# Side-chain swaps in an antibody Fv against NapD

Target, the Escherichia coli chaperone NapD: MHTNWQVCSLVVQAKSERISDISTQLNAFPGCEVAVSDAPSGQLIVVVEAEDSETLIQTIESVRNVEGVLAVSLVYHQQEEQGEETP

Starting antibody Fv: VH: EVQLVESGGGLVKPGGSLRLSCAASGFTFSDNIMHWVRQTPEKRLEWVATILPSGRNTYFPDSVKGRFTISRDNAKNSLYLQMNSLRAEDTAVYYCARESFKLSPDGIEQDVVWGQGTTVTVSS VL: DIVMTQTPLSLSVTPGQPASISCKSSQRQSPDLIYDPINWYLQKPGQSPQLLIYYASNRASGVPDRFSGSGSGTDFTLKISRVEAEDVGVYYCMQDGLVSGTFGGGTKVEIK

This is the structural model for those sequences.
């Protein structure tokens, strides 16, 4: 079975007082790791990987829905090309 | 000041193995994304491996996937590259690199610092 | 696979004159990214590479303002407004994927 493996990096804006808790929650998500956190600015950089773009989008939406998250923006996106077209 | 010192390079025959190390100082190692990048004799640069701060997530290009393993020991401020099934085309100077970010309301500042490199030669 | 093509392969520049280096990507950057993920590095003789420009147009810390980056889509340019002796070396562009990356072939800059 071929997959269209997805890796992206997000910048997450959140309330400053929530950064530590949000970081802990995001690190527990499948395929997520918080790579940078900065409570004073209310920002995190999160690396997300998934087996396809549908799963990636669902994970990004889950990140967006964490209580205290104000915005999510895409900073990096890479996908593996394996000769299959994404749907 | 930030220092990255690679070691473990040398001469090895095709099919052999070699383990590179990178000793880090002058920054909080456990907070940083780390990379290995190599420079061929033709002076081409090629990304080789990435490891995220936790050490749980690693990434490789197809050219080395399955043959190379990246790891880190955050307690010892050390990064490693285990290279197996070496080929002549793996001959290069291997650099470790630290990628860091400074976040602000105005945007993201990026910095990347490279070590001095260690030479790997794969030859009969 | 992304290919990053740099031109020219080499430059010989009179001190104080401008220089310009082109970097072309075989694939357009995703329109959803908030930055173009293109970096420029300088490798001076006998040294490891050092970051000059990130996100296509931002100067790294400590980089003189005579260096500037521009471009979008597939076409990116590094300019040096007044080349100095310390600017000698090989310049590389890079498409930065954070957990992946592709470098251009390099442009050697020399002083006449």
């Amino acid at each position: 079975m071929h997959t269209n493996w997805q890796v992206c990096s997000l910048v997450v804006q959140a309330k400053s007082e929530r950064i530590s808790d949000i970081s802990t929650q995001l690190n527990a998500f499948p395929g997520c790791e918080v790579a940078v956190s900065d409570a004073p600015s209310g920002q995190l950089i999160v690396v997300v990987e998934a087996e396809d773009s549908e799963t990636l989008i669902q994970t990004i939406e889950s990140v967006r829905n964490v209580e205290g998250v104000l915005a999510v923006s895409l900073v990096y996106h890479q996908q593996e090309e394996q000769g299959e077209e994404t749907p | 000041e930030v220092q990255l010192v690679e070691s473990g390079g040398g001469l090895v025959k095709p099919g052999g193995s070699l383990r590179l190390s990178c000793a880090a100082s002058g920054f909080t190692f456990s907070d940083n994304i780390m990379h290995w990048v190599r420079q061929t004799p033709e002076k081409r640069l090629e990304w080789v491996a990435t490891i995220l701060p936790s050490g749980r997530n690693t990434y490789f290009p197809d050219s080395v996937k399955g043959r190379f393993t990246i790891s880190r020991d955050n307690a010892k401020n050390s990064l490693y590259l285990q290279m197996n099934s070496l080929r002549a085309e793996d001959t290069a100077v291997y650099y470790c690199a630290r990628e860091s970010f400074k976040l602000s309301p105005d945007g993201i500042e990026q910095d990347v610092v490279w070590g001095q490199g260690t030479t790997v030669t794969v030859s009969s | 696979d992304i290919v990053m093509t740099q031109t020219p392969l080499s430059l010989s520049v009179t001190p104080g004159q401008p220089a310009s280096i082109s970097c072309k990507s075989s694939q357009r950057q995703s329109p959803d990214l908030i930055y173009d993920p293109i970096n420029w590095y300088l490798q001076k003789p006998g040294q490891s590479p050092q970051l000059l420009i990130y996100y296509a147009s931002n100067r790294a810390s400590g980089v003189p303002d005579r260096f500037s980056g521009s471009g979008s889509g597939t076409d990116f340019t590094l300019k040096i407004s007044r080349v100095e002796a310390e600017d000698v070396g090989v310049y590389y562009c890079m498409q930065d994927g954070l957990v992946s990356g592709t470098f251009g072939g390099g442009t050697k800059v020399e002083i006449k």

The site lies mainly on NapD's β-strands. In the starting design, heavy-chain CDR-H2 meets target Glu33, Ala35, Val47 and Glu49, while CDR-H3 covers a patch around target Val36 and Ile45. The light-chain loops gather along the target stretch from Ser73 to Gln78. Numbering runs sequentially along each chain rather than following an antibody scheme.

All structures and outcomes are computed, not measured, with each effect drawn from comparing how predicted interfaces score. Every trial modifies the baseline, meaning the best design so far.

## Trial 1: light-chain Tyr55Val

Light-chain Tyr55Val scores far below the starting design and is dropped. The CDR-L2 tyrosine rests against target Tyr76 and hydrogen-bonds to it, whereas valine makes no lasting contact. Light-chain Pro37 also loses its contact with that ring. Valine probably lacks the reach for this position, and it has no hydroxyl to offer.

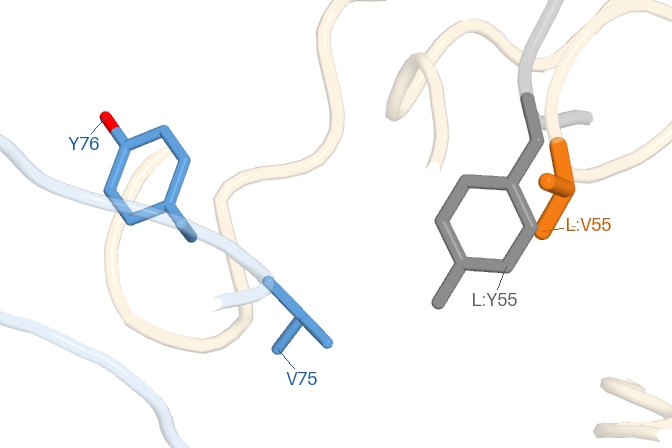
Light-chain Tyr55Val beside target Val75 and Tyr76, with the old side chain gray, the new one orange and target residues blue. Only one of the repeated predictions is pictured each time, with dashes for its possible hydrogen bonds; only those that persist from model to model count as bonds in the text.

## Trial 2: heavy-chain Leu103Phe; light-chain Ser30Asp, Asp32Leu and Ile38Leu

With these four swaps the modelled interface improves slightly, and all enter the baseline. In CDR-H3, heavy-chain Phe103 keeps leucine's contacts with target Val36, Asp38, Gln43 and Ile45, though not Leu44. In CDR-L1, light-chain Asp30 gains a hydrogen bond to target His77, Leu32 only grazes target Leu74, and position 38 stays out of contact. Light-chain Ser100 also gains a hydrogen bond to target Gln78. The new polar contacts may help, but this trial isolates no single swap.

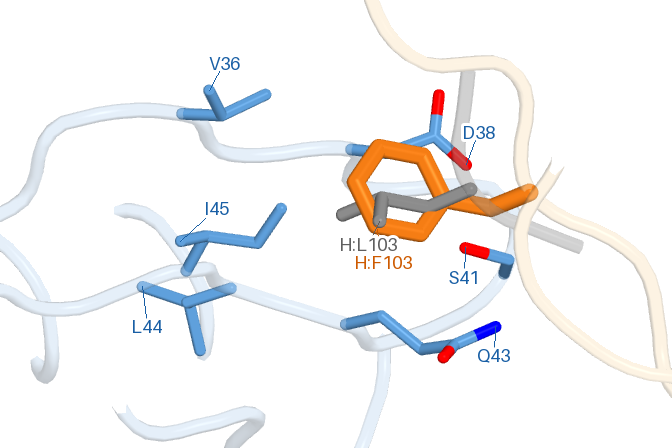
Heavy-chain Leu103Phe among target Val36, Asp38, Gln43, Leu44 and Ile45.

## Trial 3: heavy-chain Glu99His

Heavy-chain Glu99His scores slightly above the baseline and is kept. Neither side chain at this CDR-H3 position holds a contact with NapD, so contacts do not explain the gain. Removing a negative charge might suit this acidic target, or it might change how the loop sits.

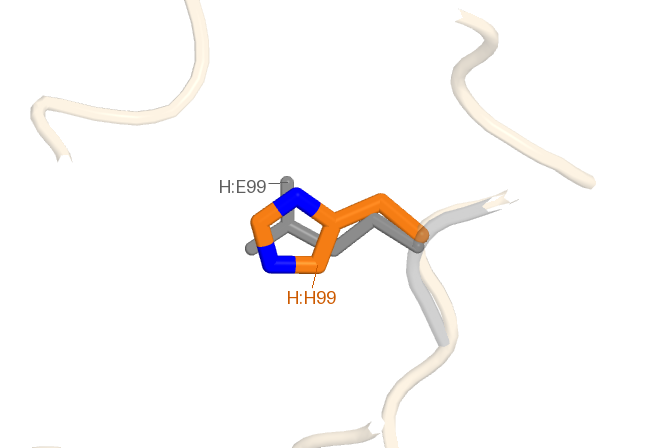
Heavy-chain Glu99His, with no target residue near enough to be drawn.

## Trial 4: light-chain Asp30Gly, Pro37Leu, Gly97Leu and Leu98Ile

The modelled interface deteriorates sharply under this combination, and the baseline stands. Light-chain Leu37 adds contact with target Val75, Leu97 gains packing and a backbone hydrogen bond with target Tyr76, and Ile98 remains marginal.

CDR-L1, however, loosens. Light-chain Gly30 loses the bond to target His77, Leu33 leaves target Leu74 and Tyr76, and Ile34 loses its backbone pairing with target Leu74. Adding glycine and removing proline could make the loop too flexible, although the CDR-L3 swaps at 97 and 98 may share the blame.

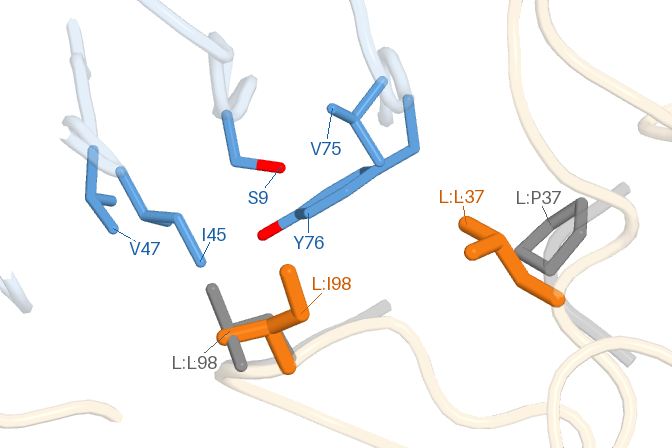
Light-chain Leu98Ile and Pro37Leu with target Ser9, Ile45, Val47, Val75 and Tyr76.

## Trial 5: light-chain Leu33Ser

Light-chain Leu33Ser scores about level with the baseline and is not adopted. Leucine lies across target Leu74, Val75 and Tyr76, while serine instead hydrogen-bonds to the Val75 backbone. A strand's exposed backbone can accommodate a small hydroxyl, and this bond, together with new CDR-H2 contacts, may offset the lost packing.

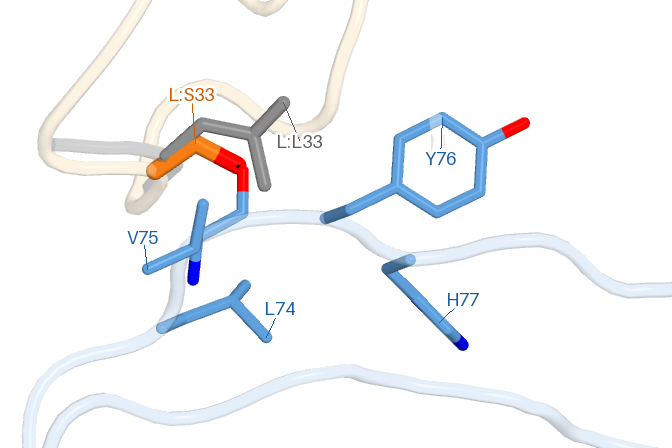
Light-chain Leu33Ser along target Leu74, Val75, Tyr76 and His77.

## Trial 6: heavy-chain Leu52Tyr

Heavy-chain Leu52Tyr falls far below the baseline, so leucine stays. Tyrosine retains this CDR-H2 position's contacts with target Glu33 and Val47 and adds Ala35, which leaves the loss unexplained by contacts alone. One possibility is that a large, rigid ring fits poorly where the loop lies against the sheet.

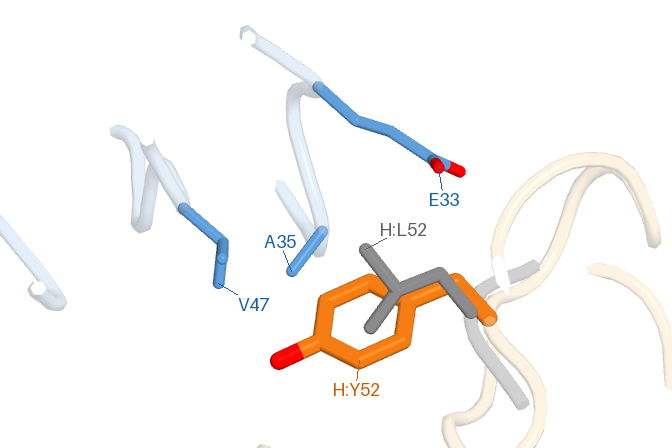
Heavy-chain Leu52Tyr facing target Glu33, Ala35 and Val47.

## Trial 7: light-chain Val99Ile

With light-chain Val99Ile the modelled interface deteriorates, and the swap is discarded. The CDR-L3 valine sits against target Val47, and isoleucine reaches target Val7 as well. Extra hydrophobic contact would ordinarily look helpful, so the cause is unclear. The added methyl group may crowd a space that valine already fills.

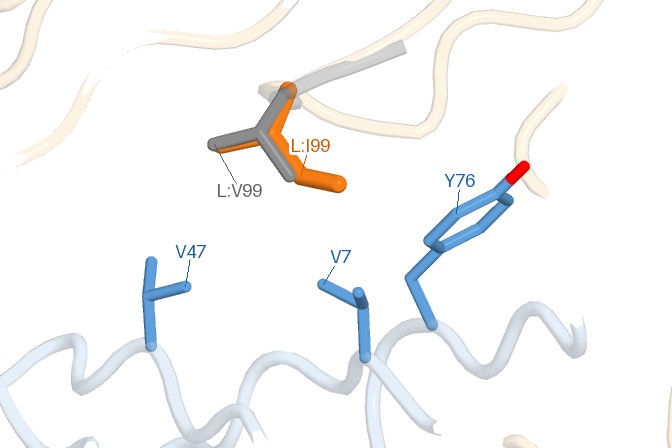
Light-chain Val99Ile near target Val7, Val47 and Tyr76.

## Trial 8: heavy-chain Phe103Leu; light-chain Asp30Ser, Leu32Asp and Leu38Ile

Reversing the swaps of trial 2, now with heavy-chain His99 present, makes essentially no difference, and the baseline is retained. Heavy-chain Leu103 touches the same target residues as phenylalanine. Light-chain Ser30 gives up the bond to target His77, while heavy-chain Lys65 gains a salt bridge to target Glu85. The earlier advantage of these four swaps therefore looks marginal or dependent on context.

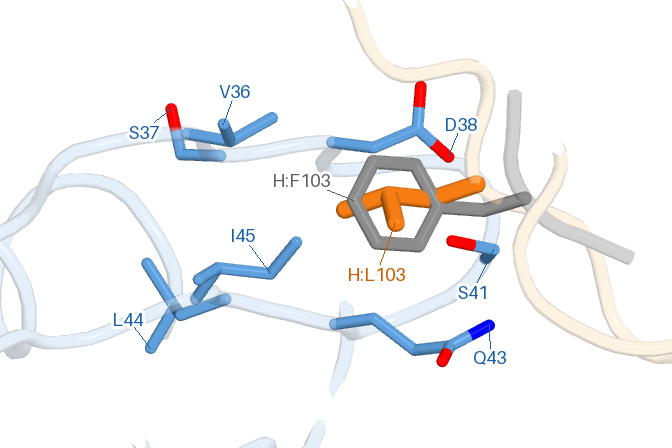
Heavy-chain Phe103Leu surrounded by target Val36, Asp38, Gln43 and Ile45.

## Trial 9: heavy-chain Pro53Trp, Arg56His and Tyr59Lys; light-chain Leu98Phe

This set scores far below the baseline and is rejected. Locally, much looks favorable: heavy-chain Trp53 hydrogen-bonds to the backbone of target Val34 and Ala35, and heavy-chain Lys59 forms a salt bridge with target Glu49. Light-chain Phe98 settles against target Ser9, Ile45 and Val75, while heavy-chain His56 only brushes target Glu33.

These contacts do not account for the drop. Losing the CDR-H2 proline or introducing bulky rings may strain the fit, but the effects cannot be separated.

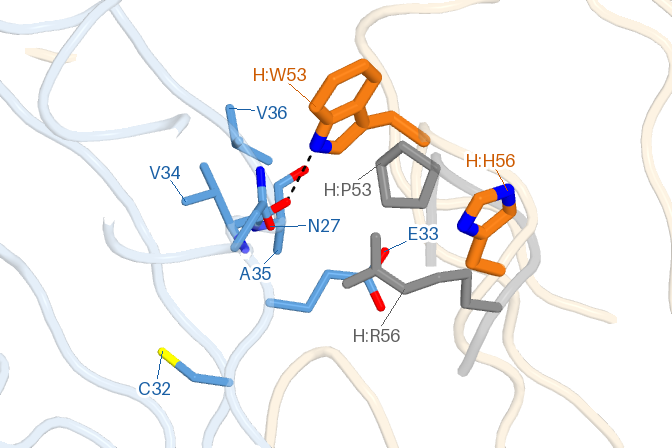
Heavy-chain Pro53Trp and Arg56His beside target Asn27 and Cys32 through Val36.

## Trial 10: heavy-chain Asn57Ser

The modelled interface improves with heavy-chain Asn57Ser, which joins the baseline. Serine preserves asparagine's hydrogen bond to target Glu33, and nearby heavy-chain Tyr59 gains one to target Glu49. That second bond also appears in trials 5, 6 and 7 without an overall gain, so it is a weak explanation. A compact hydroxyl may simply meet the Glu33 carboxylate more comfortably than the longer amide does.

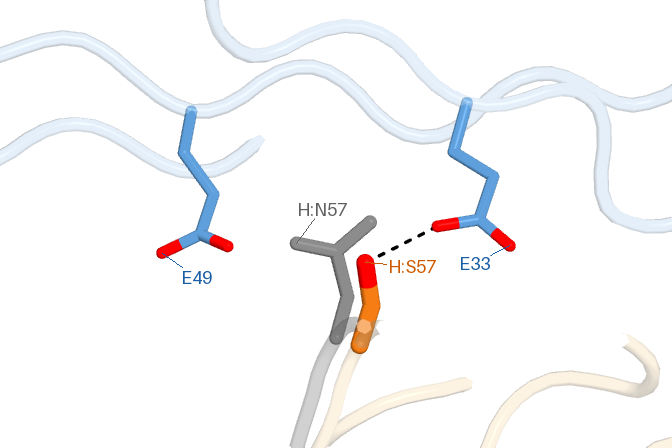
Heavy-chain Asn57Ser with target Glu33 and Glu49.

## Trial 11: light-chain Leu33Ala

Light-chain Leu33Ala roughly ties the baseline, and leucine is retained. Alanine still touches target Leu74 but no longer reaches Val75 or Tyr76. Together with the serine result, this suggests that a large side chain here contributes less than its broad contact implies.

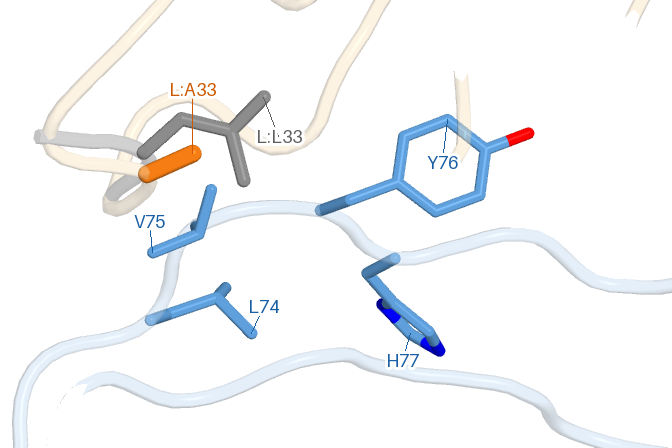
Light-chain Leu33Ala next to target Leu74 through His77.

## Trial 12: light-chain Leu32Val

The modelled interface holds steady with light-chain Leu32Val, which is not carried forward. Valine sits more firmly against target Leu74, which leucine only skims, while heavy-chain Tyr59 loses its hold on target Glu49. These changes may cancel, or neither may matter much.

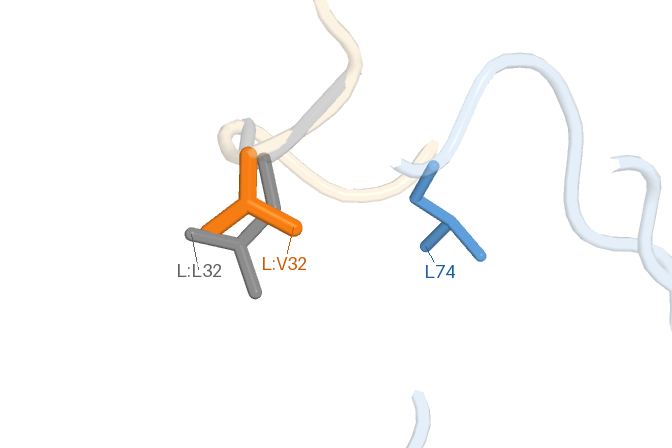
Light-chain Leu32Val beside target Leu74.

## Trial 13: light-chain Asp30Ser

On its own, light-chain Asp30Ser scores about the same as the baseline, so aspartate stays. Serine loses the hydrogen bond to target His77 and keeps only a glancing contact with target Leu74. As trial 8 also suggests, that bond appears dispensable.

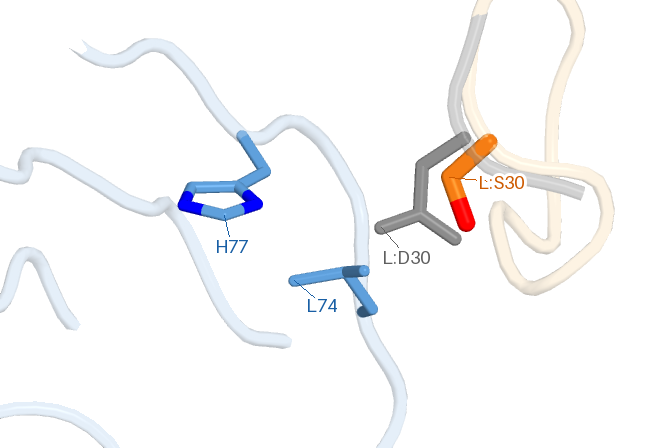
Light-chain Asp30Ser near target Leu74 and His77.

## Trial 14: light-chain Asp30Val

Light-chain Asp30Val lands slightly below the baseline and is set aside. Valine leans against target His77 without hydrogen-bonding and loses contact with target Leu74. Since serine gives up the same bond at no evident cost, the dip more plausibly reflects a branched, nonpolar side chain disturbing the loop. Consistent with this, light-chain Leu33 slips off target Val75.

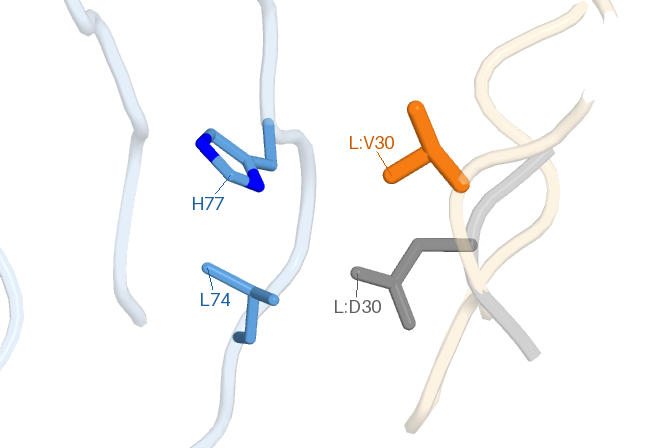
Light-chain Asp30Val near target Leu74 and His77.

## The resulting design

The best design is the baseline set in trial 10: VH: EVQLVESGGGLVKPGGSLRLSCAASGFTFSDNIMHWVRQTPEKRLEWVATILPSGRSTYFPDSVKGRFTISRDNAKNSLYLQMNSLRAEDTAVYYCARHSFKFSPDGIEQDVVWGQGTTVTVSS VL: DIVMTQTPLSLSVTPGQPASISCKSSQRQDPLLIYDPLNWYLQKPGQSPQLLIYYASNRASGVPDRFSGSGSGTDFTLKISRVEAEDVGVYYCMQDGLVSGTFGGGTKVEIK

It carries heavy-chain Asn57Ser, Glu99His and Leu103Phe, with light-chain Ser30Asp, Asp32Leu and Ile38Leu. It scores far above the starting design, and its interface is predicted with confidence.

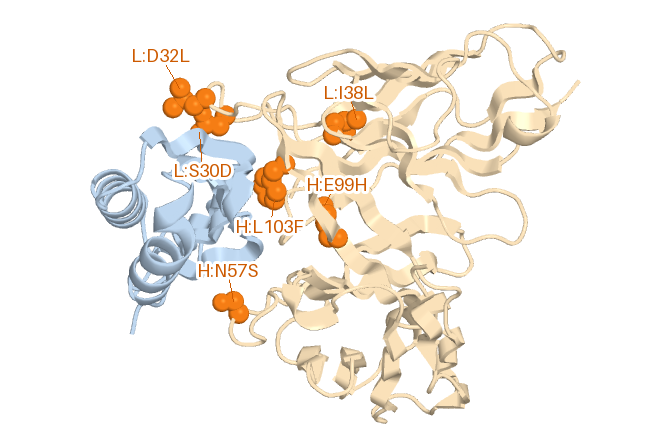
The whole final complex, with NapD pale blue, the Fv pale orange and side chains that differ from the start as orange spheres.

## What NapD wants from a binder

The predictions favor small hydrogen-bond donors facing target Glu33, supplied by heavy-chain Ser54 and Ser57, with Ser57 giving the clearest single gain. Beside them, heavy-chain Ile33, Leu52 and Pro53 and light-chain Val99 cover target Ala35 and Val47 with modest nonpolar side chains. Heavy-chain Phe101 and Phe103 cover target Val36 and Ile45, and leucine also appears workable at 103. Away from direct contact, heavy-chain position 99 slightly favors histidine over glutamate.

Along target Leu74 to Tyr76, the favored designs preserve the backbone pairing of light-chain Ile34 and the packing of light-chain Pro37. Light-chain Tyr55 is strongly preferred to valine in the starting design, although it is not among the final contacts. Light-chain position 33 tolerates small residues, 32 accepts leucine or valine, and 30 mildly prefers aspartate or serine to valine.

The predictions argue against enlarging heavy-chain Leu52 to tyrosine or light-chain Val99 to isoleucine. They also disfavor both combinations that replace a loop proline while adding bulk, even though each creates new contacts with NapD.